Interviewer: The target is a 3D domain-containing protein from Brevibacillus: MIVAFSVAVSVPLAETYEVTAYTAGPESTGKTPGHPAYGVTASGARVREGTTAACPPELPFGTRIHIAGVGERTCLDRGGRIKGRKLDVYIADRSEALRFGRKQALVSVKLP

The starting nanobody, numbered sequentially along its chain, is: QVQLVETGGGLVQPGGSLRLSCAASGFTFSKRDAGWARQVPGKGLEWVSYILPTGIAPYQDSVKGRFTISRDNAKSTVYLQMNSLKPEDTAVYYCATNKEGGSRPYGPYSWGQGTQVTVSS

This is the structural model for those sequences.
Amino acid sequence: MIVAFSVAVSVPLAETYEVTAYTAGPESTGKTPGHPAYGVTASGARVREGTTAACPPELPFGTRIHIAGVGERTCLDRGGRIKGRKLDVYIADRSEALRFGRKQALVSVKLP
Amino acid sequence: QVQLVETGGGLVQPGGSLRLSCAASGFTFSKRDAGWARQVPGKGLEWVSYILPTGIAPYQDSVKGRFTISRDNAKSTVYLQMNSLKPEDTAVYYCATNKEGGSRPYGPYSWGQGTQVTVSS
């Protein structure tokens, strides 16, 4: 008698997002360092390089995401055009944010 | 069609208080950032306080502890309570709003016409 084992592997679905970058500066936010909300995200946390992303409303604050070619980020912010399958990654350096550009990337999402 | 109307300015003695109001119309106020900036004579425009749709309200250091920004989404109104006023607070105060909250608003600010606050003996 042959005993067959079937292991169901649950793989988190990855979806393609349009991914851009933003800085805290006026070129992205319309705010200069003298602005009282400079660097303040929609969640109330301050922007943190390597951590902060602006995510669509369907992704609650605190959601951890993995962006292929970029790394892990946490949804802590919102943006006027960050809806649907769009993400915006915080990058402190303006030149680096410009070089990041606009790209399509696979994103794995882990709800809190 | 966005319209912001400031009221509540006037002449007040040092140490006094004023409450500014800004009535908003022509848009969905509850989803927008709002703030107050002021034009001090002989100086440029400076932001005083800002308030997100969530109620998070950062302040310029020079007004912390004296000024309180608040919003009433049901009345589409943002307020600035100004206590312990100093002559240095003399300025035209402008209400402002921007599309959708967060660190990355889209588009330019919309501005009211301003209200004069004068702090003098």

Designer: All the structures and binding changes here are computed by a model, not measured.

Interviewer: Does Y50F, in the binder's CDR2, raise, lower or preserve binding?

Designer: It lowers predicted binding sharply. Y50 rests against the target's K31, H35 and A37, while the phenylalanine design has no reliable placement. Only a hydroxyl is removed, and no hydrogen bond is modelled for it, so the contacts don't explain the loss.

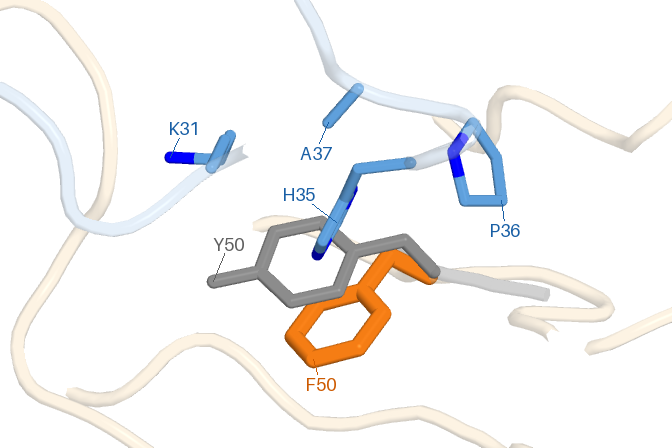
Y50F beside the target's K31, H35, P36 and A37, with the old side chain gray, the new one orange and target residues blue. Throughout, dashed lines are the polar contacts of just the one model drawn; a bond that most other predictions lack is treated as absent in the text.

Interviewer: Give me a call on R104L with Y109N, both in CDR3: keep, cut or indifferent?

Designer: Cut; predicted binding worsens. R104 forms a salt bridge with the target's D88 and touches its Y22, while Y109 hydrogen-bonds to its H35. Leucine cannot supply the charge, and asparagine has less reach than tyrosine. The model cannot place this design confidently, and either replacement could be responsible.

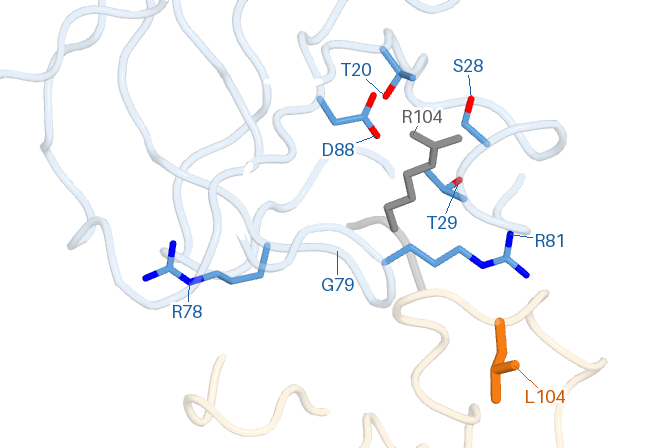
R104L overlaid on the earlier pose, near the target's T20, R81 and D88.

Interviewer: Does Y109S alone undermine what the working design, still the starting sequence, does well?

Designer: Yes, badly, in the prediction. Y109's hydrogen bond to the target's H35 gives way to an uncertain binding arrangement. Serine keeps a hydroxyl but holds it much nearer the backbone, so it probably cannot stand in for tyrosine here.

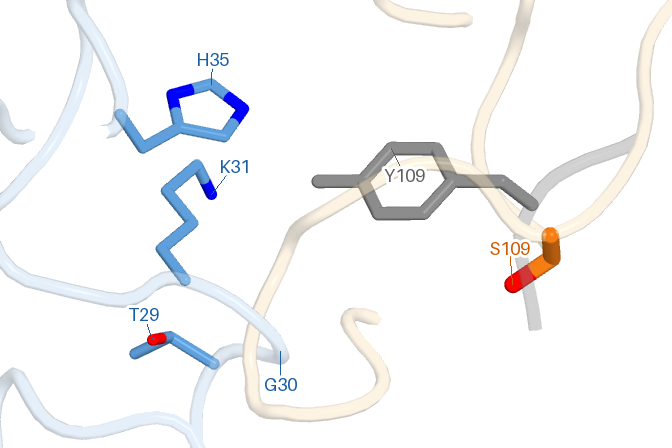
Y109S overlaid on the earlier pose, near the target's K31 and H35.

Interviewer: Is S103Y with R104L a favourable change to CDR3?

Designer: No, it is predicted to be very unfavourable. S103 hydrogen-bonds to the target's D77 and, through its backbone, to the target's K31. No dependable pose emerges for the pair. A bulky ring may crowd that spot, but R104's salt bridge is removed too, so I can't divide the blame.

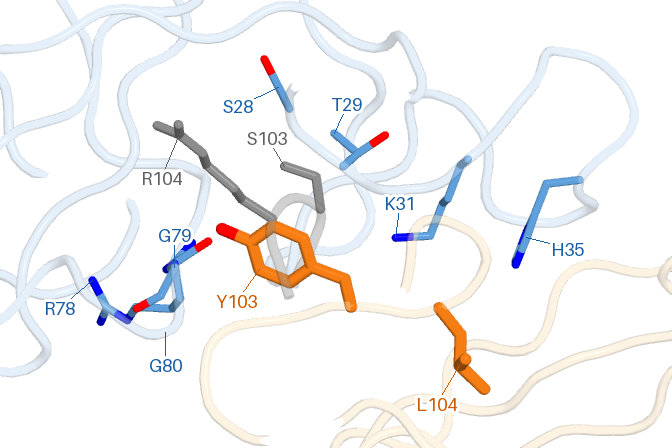
S103Y and R104L overlaid on the earlier pose, near the target's K31, H35 and R78.

Interviewer: What does Y109L do to binding?

Designer: The model has it lowering binding, though less than serine does. Leucine offers hydrophobic bulk but cannot make tyrosine's hydrogen bond to the target's H35. The pose is again unresolved, so the reason stays uncertain.

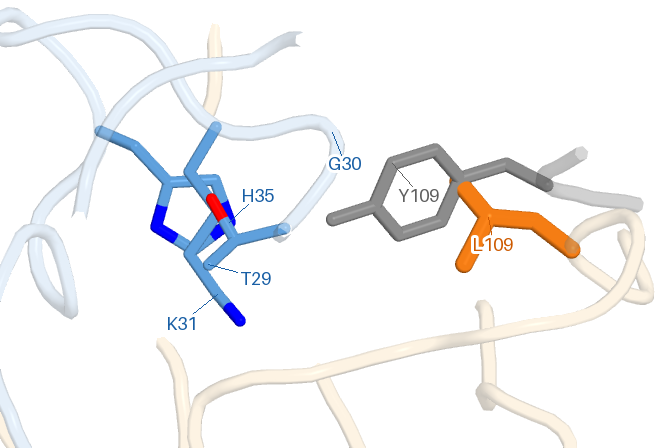
Y109L near the target's T29, G30, K31 and H35.

Interviewer: Keep or cut T54N in CDR2 together with Y109P?

Designer: Keep; predicted binding improves, and this becomes the working design. T54 only grazes the target's A42, whereas N54, with its longer amide side chain, hydrogen-bonds to the backbone of the target's S43. P109 makes no consistent contact, so the bond to H35 is dispensable in this combination. The binder's Y106 also gains contact with the target's G80. Proline might help shape CDR3, but neither replacement can take the credit alone.

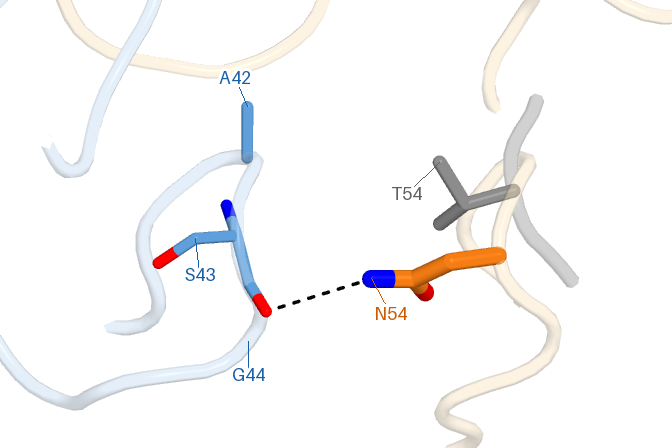
T54N beside the target's A42, S43 and G44.

Interviewer: Does Y50H undermine that working design?

Designer: Yes, severely, according to the model. The binder adopts a different pose, with H50 just brushing the target's F61, where Y50 lay against K31, H35 and A37. A smaller, more polar ring apparently cannot substitute on that patch.

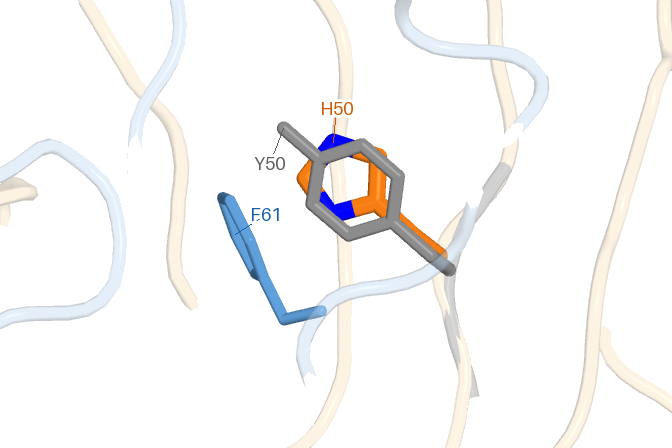
Y50H near the target's F61, with the old binder overlaid on the new pose.

Interviewer: Is E100D, in CDR3, favourable?

Designer: It is about neutral in the prediction, so E100 stays. In the working design, glutamate forms a salt bridge with the target's K83; the shorter aspartate sits against the target's G80 instead. The binder's R104 gains contact with the target's S28, while N54 loses its bond to S43. These shifts may offset each other, and the K83 bridge seems optional.

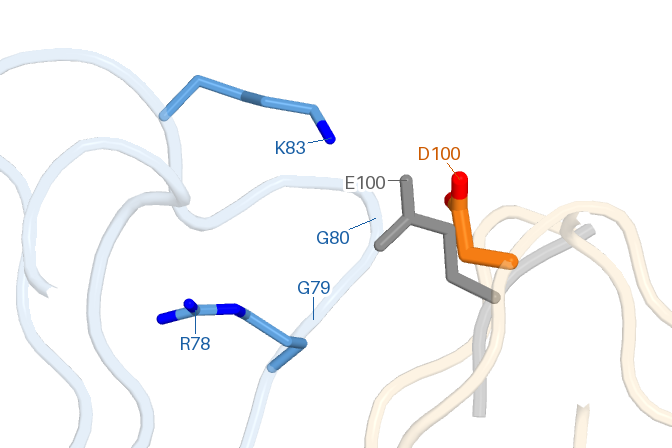
E100D near the target's R78, G80 and K83.

Interviewer: Does N54H raise, lower or preserve binding?

Designer: It lowers predicted binding a great deal. N54 bonds to the backbone of the target's S43, but with histidine the model finds no convincing placement. Histidine can hydrogen-bond too, so its larger, rigid ring may simply fit poorly against this loop.

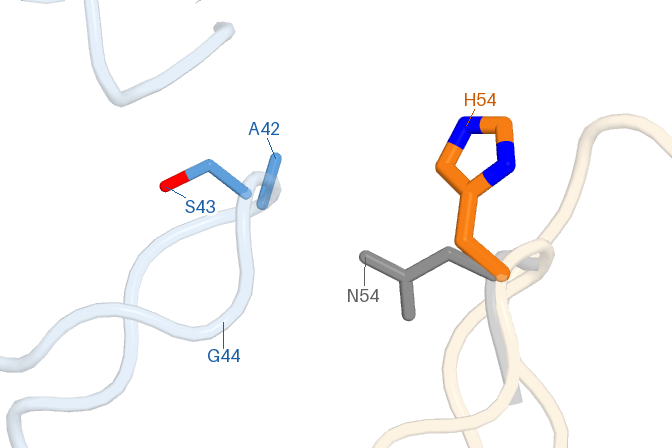
N54H overlaid on the earlier pose, beside the target's A42, S43 and G44.

Interviewer: What's your call on R104W?

Designer: Cut; predicted binding falls steeply. Here R104 lies against the target's D88, forms a salt bridge with it, and hydrogen-bonds to the backbones of the target's A21 and G80. Tryptophan leaves the pose undetermined. A broad, neutral ring is probably a poor substitute for a flexible, charged side chain at this polar site.

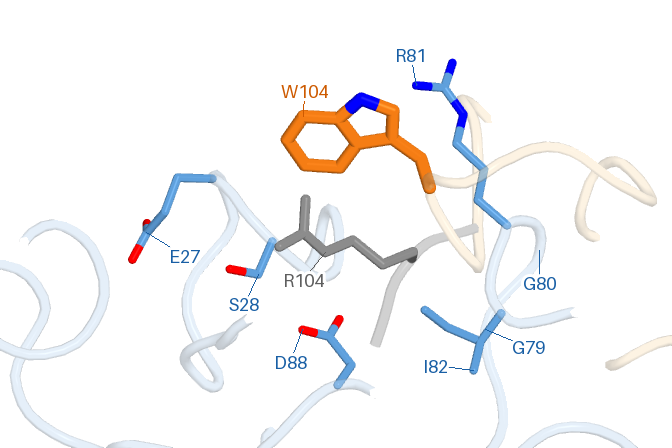
R104W overlaid on the earlier pose, near the target's G80, R81 and D88.

Interviewer: Does P105Q, next along CDR3, undermine the working design?

Designer: No, it builds on it, with better predicted binding, and is carried forward. Q105 retains proline's contact with the target's T29 and adds a backbone-to-backbone hydrogen bond with its S28. Unlike proline, glutamine has a backbone NH and more freedom to turn, which may allow this. R104 also shifts, touching S28 and trading its backbone bond with the target's G80 for one with R78, while Y106 leaves G80.

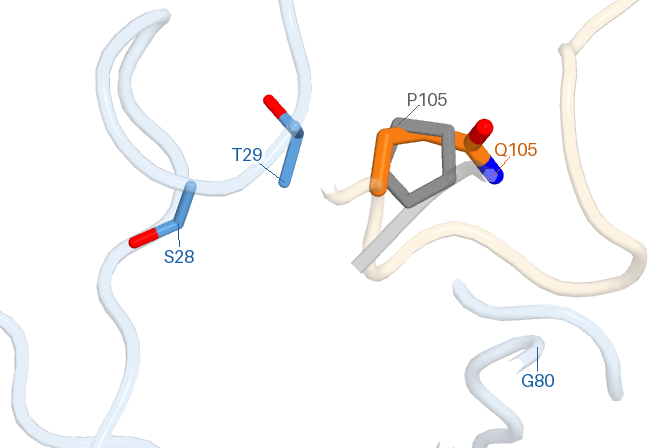
P105Q beside the target's S28, T29 and G80.

Interviewer: Could you say whether P58L, in CDR2, is favourable?

Designer: Yes, it is predicted to be, and it joins the working design. Proline touches the target's P36 and A37; leucine keeps both and reaches V40, plausibly covering more of that hydrophobic patch. Other contacts rearrange too. The binder's G102 gains backbone hydrogen bonds to the target's D77 and R78, and E100 moves from G80 to R78. The binder's S103 loses its backbone bond to D77, and I56 leaves the target's G44.

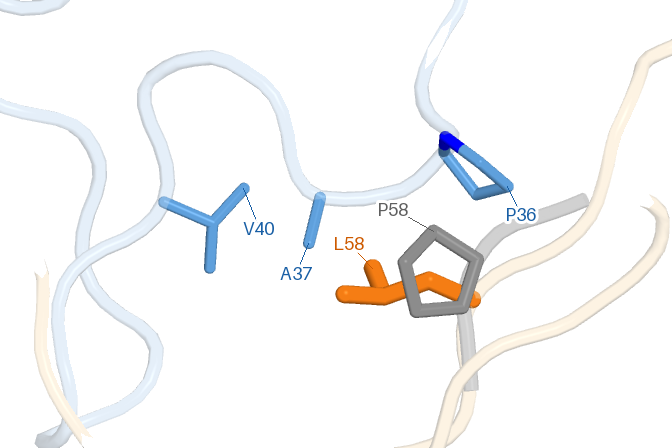
P58L beside the target's P36, A37 and V40.

Interviewer: Which way does Y50K with R104Y move binding?

Designer: Far down, as computed, with no trustworthy pose. Lysine puts a positive charge where Y50 meets the target's K31, H35 and A37. Tyrosine removes the charge from R104, which now pairs with the target's D88, touches R81 and hydrogen-bonds to T20, A21 and S28. Either could be costly.

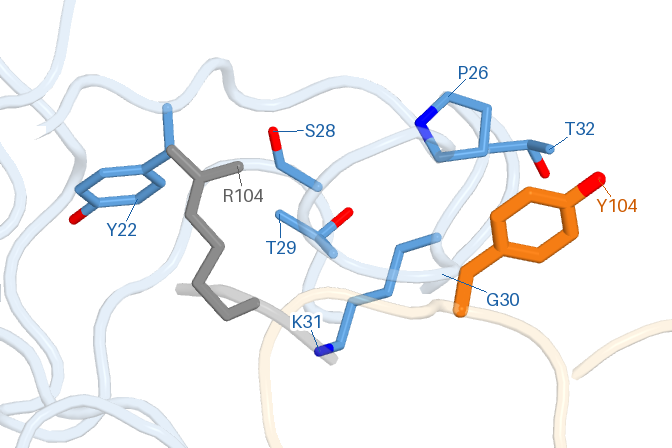
R104Y overlaid on the earlier pose, near the target's Y22, S28 and T29.

Interviewer: Keep, cut or indifferent on L58D?

Designer: Cut; expected binding is much worse. Leucine covers the target's P36, A37 and V40, whereas the aspartate design has no clear placement. Those nonpolar side chains would offer a carboxylate little in exchange for shedding its water.

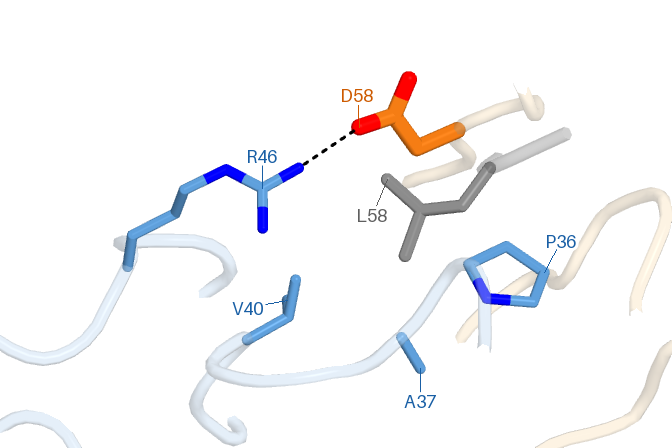
L58D near the target's P36, A37, V40 and R46.

Interviewer: Does the uncharged L58N undermine the working design?

Designer: Yes, the predicted loss is again large, and the pose uncertain. Asparagine is near leucine in size, so charge alone is unlikely to be the trouble. The target's P36, A37 and V40 seem to need a nonpolar partner.

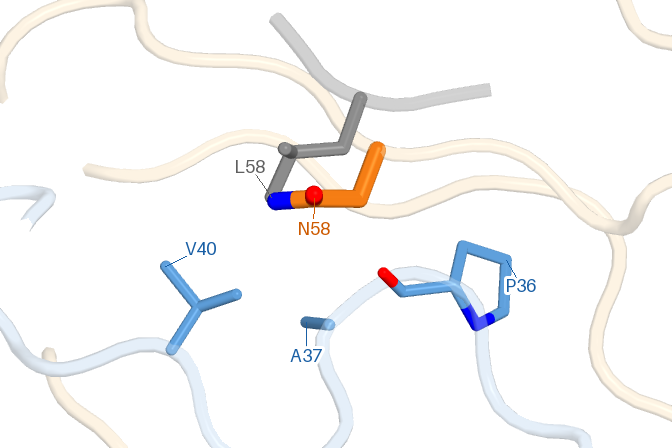
L58N beside the target's P36, A37 and V40.

Interviewer: Is Y106E, in CDR3, a favourable replacement?

Designer: No, the model finds it unfavourable. Y106 leans on the target's R81; glutamate touches both R81 and G80 but forms no salt bridge, despite the opposite charge. The binder's S103 gains bonds to the target's D77, and R104 meets Y22. However, G102 loses its bonds to D77 and R78, and E100 loses R78. The ring may support the loop better than a charge does.

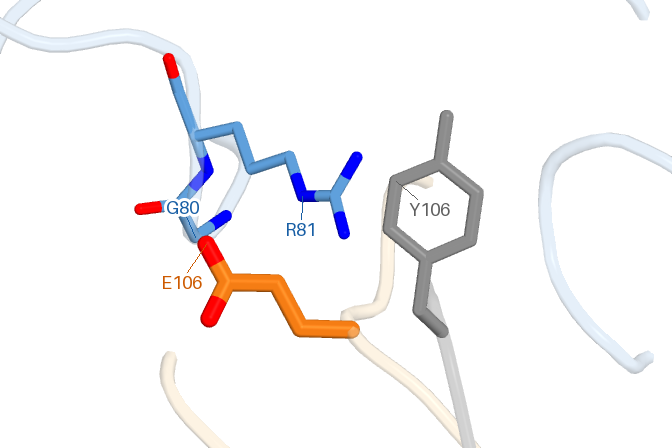
Y106E beside the target's G80 and R81.

Interviewer: Does L58V, with K99Q in CDR3, raise, lower or preserve binding?

Designer: The pair lowers predicted binding. The shorter valine keeps the target's P36 and A37 but misses V40. Q99 settles against the target's G80, which lysine scarcely reaches, and the binder's G102 loses its backbone bond with R78. Losing V40 fits the idea that reach matters at 58, though K99Q could contribute.

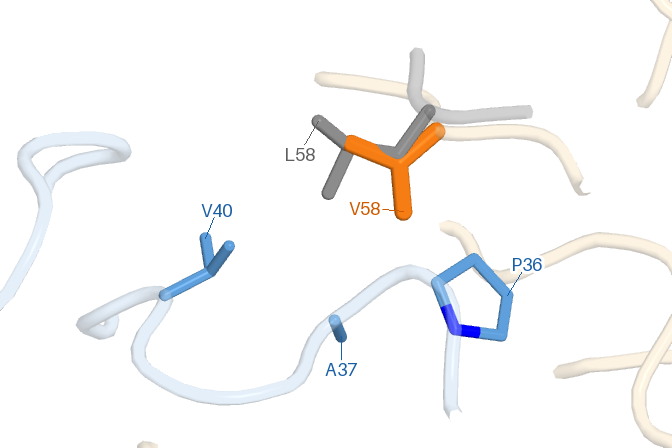
L58V beside the target's P36, A37 and V40.

Interviewer: Your call on Y50N with Q105H?

Designer: Cut; modelled binding worsens greatly. N50 still touches the target's H35 and A37 but no longer K31. H105 lies against the target's T29 and G30 without Q105's backbone bond to S28, and R104 loses its own bond to S28. The binder's E100 swaps the target's R78 for a salt bridge with K83, and S103 swaps contact with D88 for a bond to D77. The two replacements' effects can't be separated.

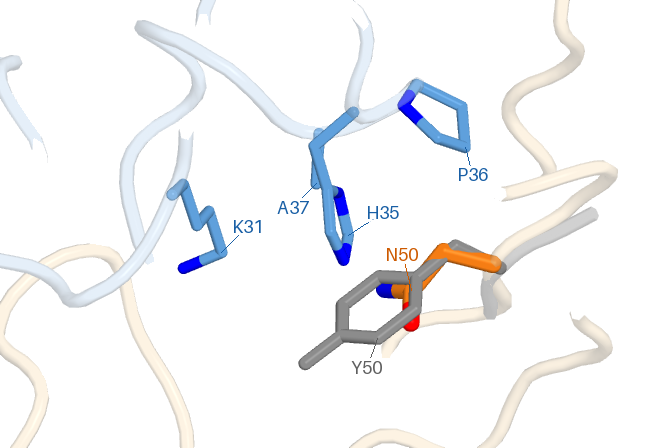
Y50N beside the target's K31, H35, P36 and A37.

Interviewer: Does R104A undermine the working design?

Designer: Yes, predicted binding falls, though less drastically than with tryptophan earlier. Alanine only skims the target's S28, G79, G80 and R81, giving up the D88 salt bridge and the hydrogen bonds to T20, A21 and S28. That suggests arginine's reach and polar tip both matter.

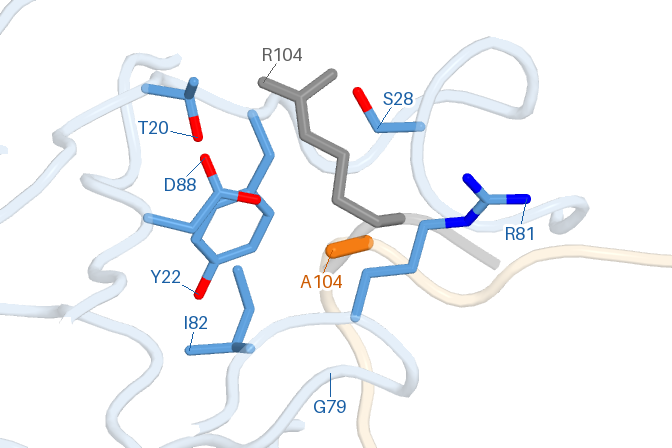
R104A near the target's T20, S28, R81 and D88.

Interviewer: Which design comes out best overall?

Designer: The one carrying T54N, P58L, P105Q and Y109P. Its predicted binding is far better than the start's, although the modelled interface is only moderately confident.

Its sequence is: QVQLVETGGGLVQPGGSLRLSCAASGFTFSKRDAGWARQVPGKGLEWVSYILPNGIALYQDSVKGRFTISRDNAKSTVYLQMNSLKPEDTAVYYCATNKEGGSRQYGPPSWGQGTQVTVSS

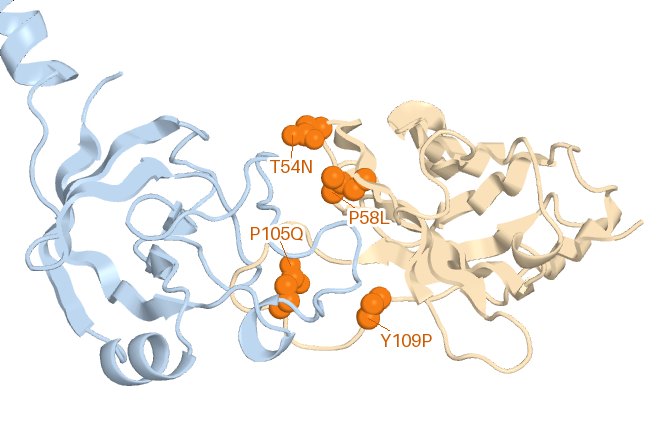
The final complex, with the target pale blue, the binder pale orange and side chains that differ from the start as orange spheres.

Interviewer: So what does this target want from a binder?

Designer: The predictions favour nonpolar and aromatic cover on the target's loop from K31 to V40. The binder's framework W47 rests on H35 and P36, Y50 on K31, H35 and A37, and L58 on P36, A37 and V40. Position 50 appears to need tyrosine, with even phenylalanine faring badly. Position 58 suits a hydrophobic side chain long enough to reach V40. Nearby, asparagine at 54 supplies a bond to the backbone of the target's S43.

From CDR3, they favour a hydrogen-bond network: arginine at 104 pairing with the target's D88, small G102 and S103 bonding to its D77, R78 and D88, and glutamine at 105 meeting the backbone of its S28. Tyrosine suits 106, against the target's R81. Position 100 accepts either acid, and 109 can do without a contact, at least as proline alongside N54.

The predictions argue against replacing the binder's Y50 or R104, putting aspartate or asparagine at 58 or histidine at 54, and adding glutamate at 106 just because an arginine lies opposite.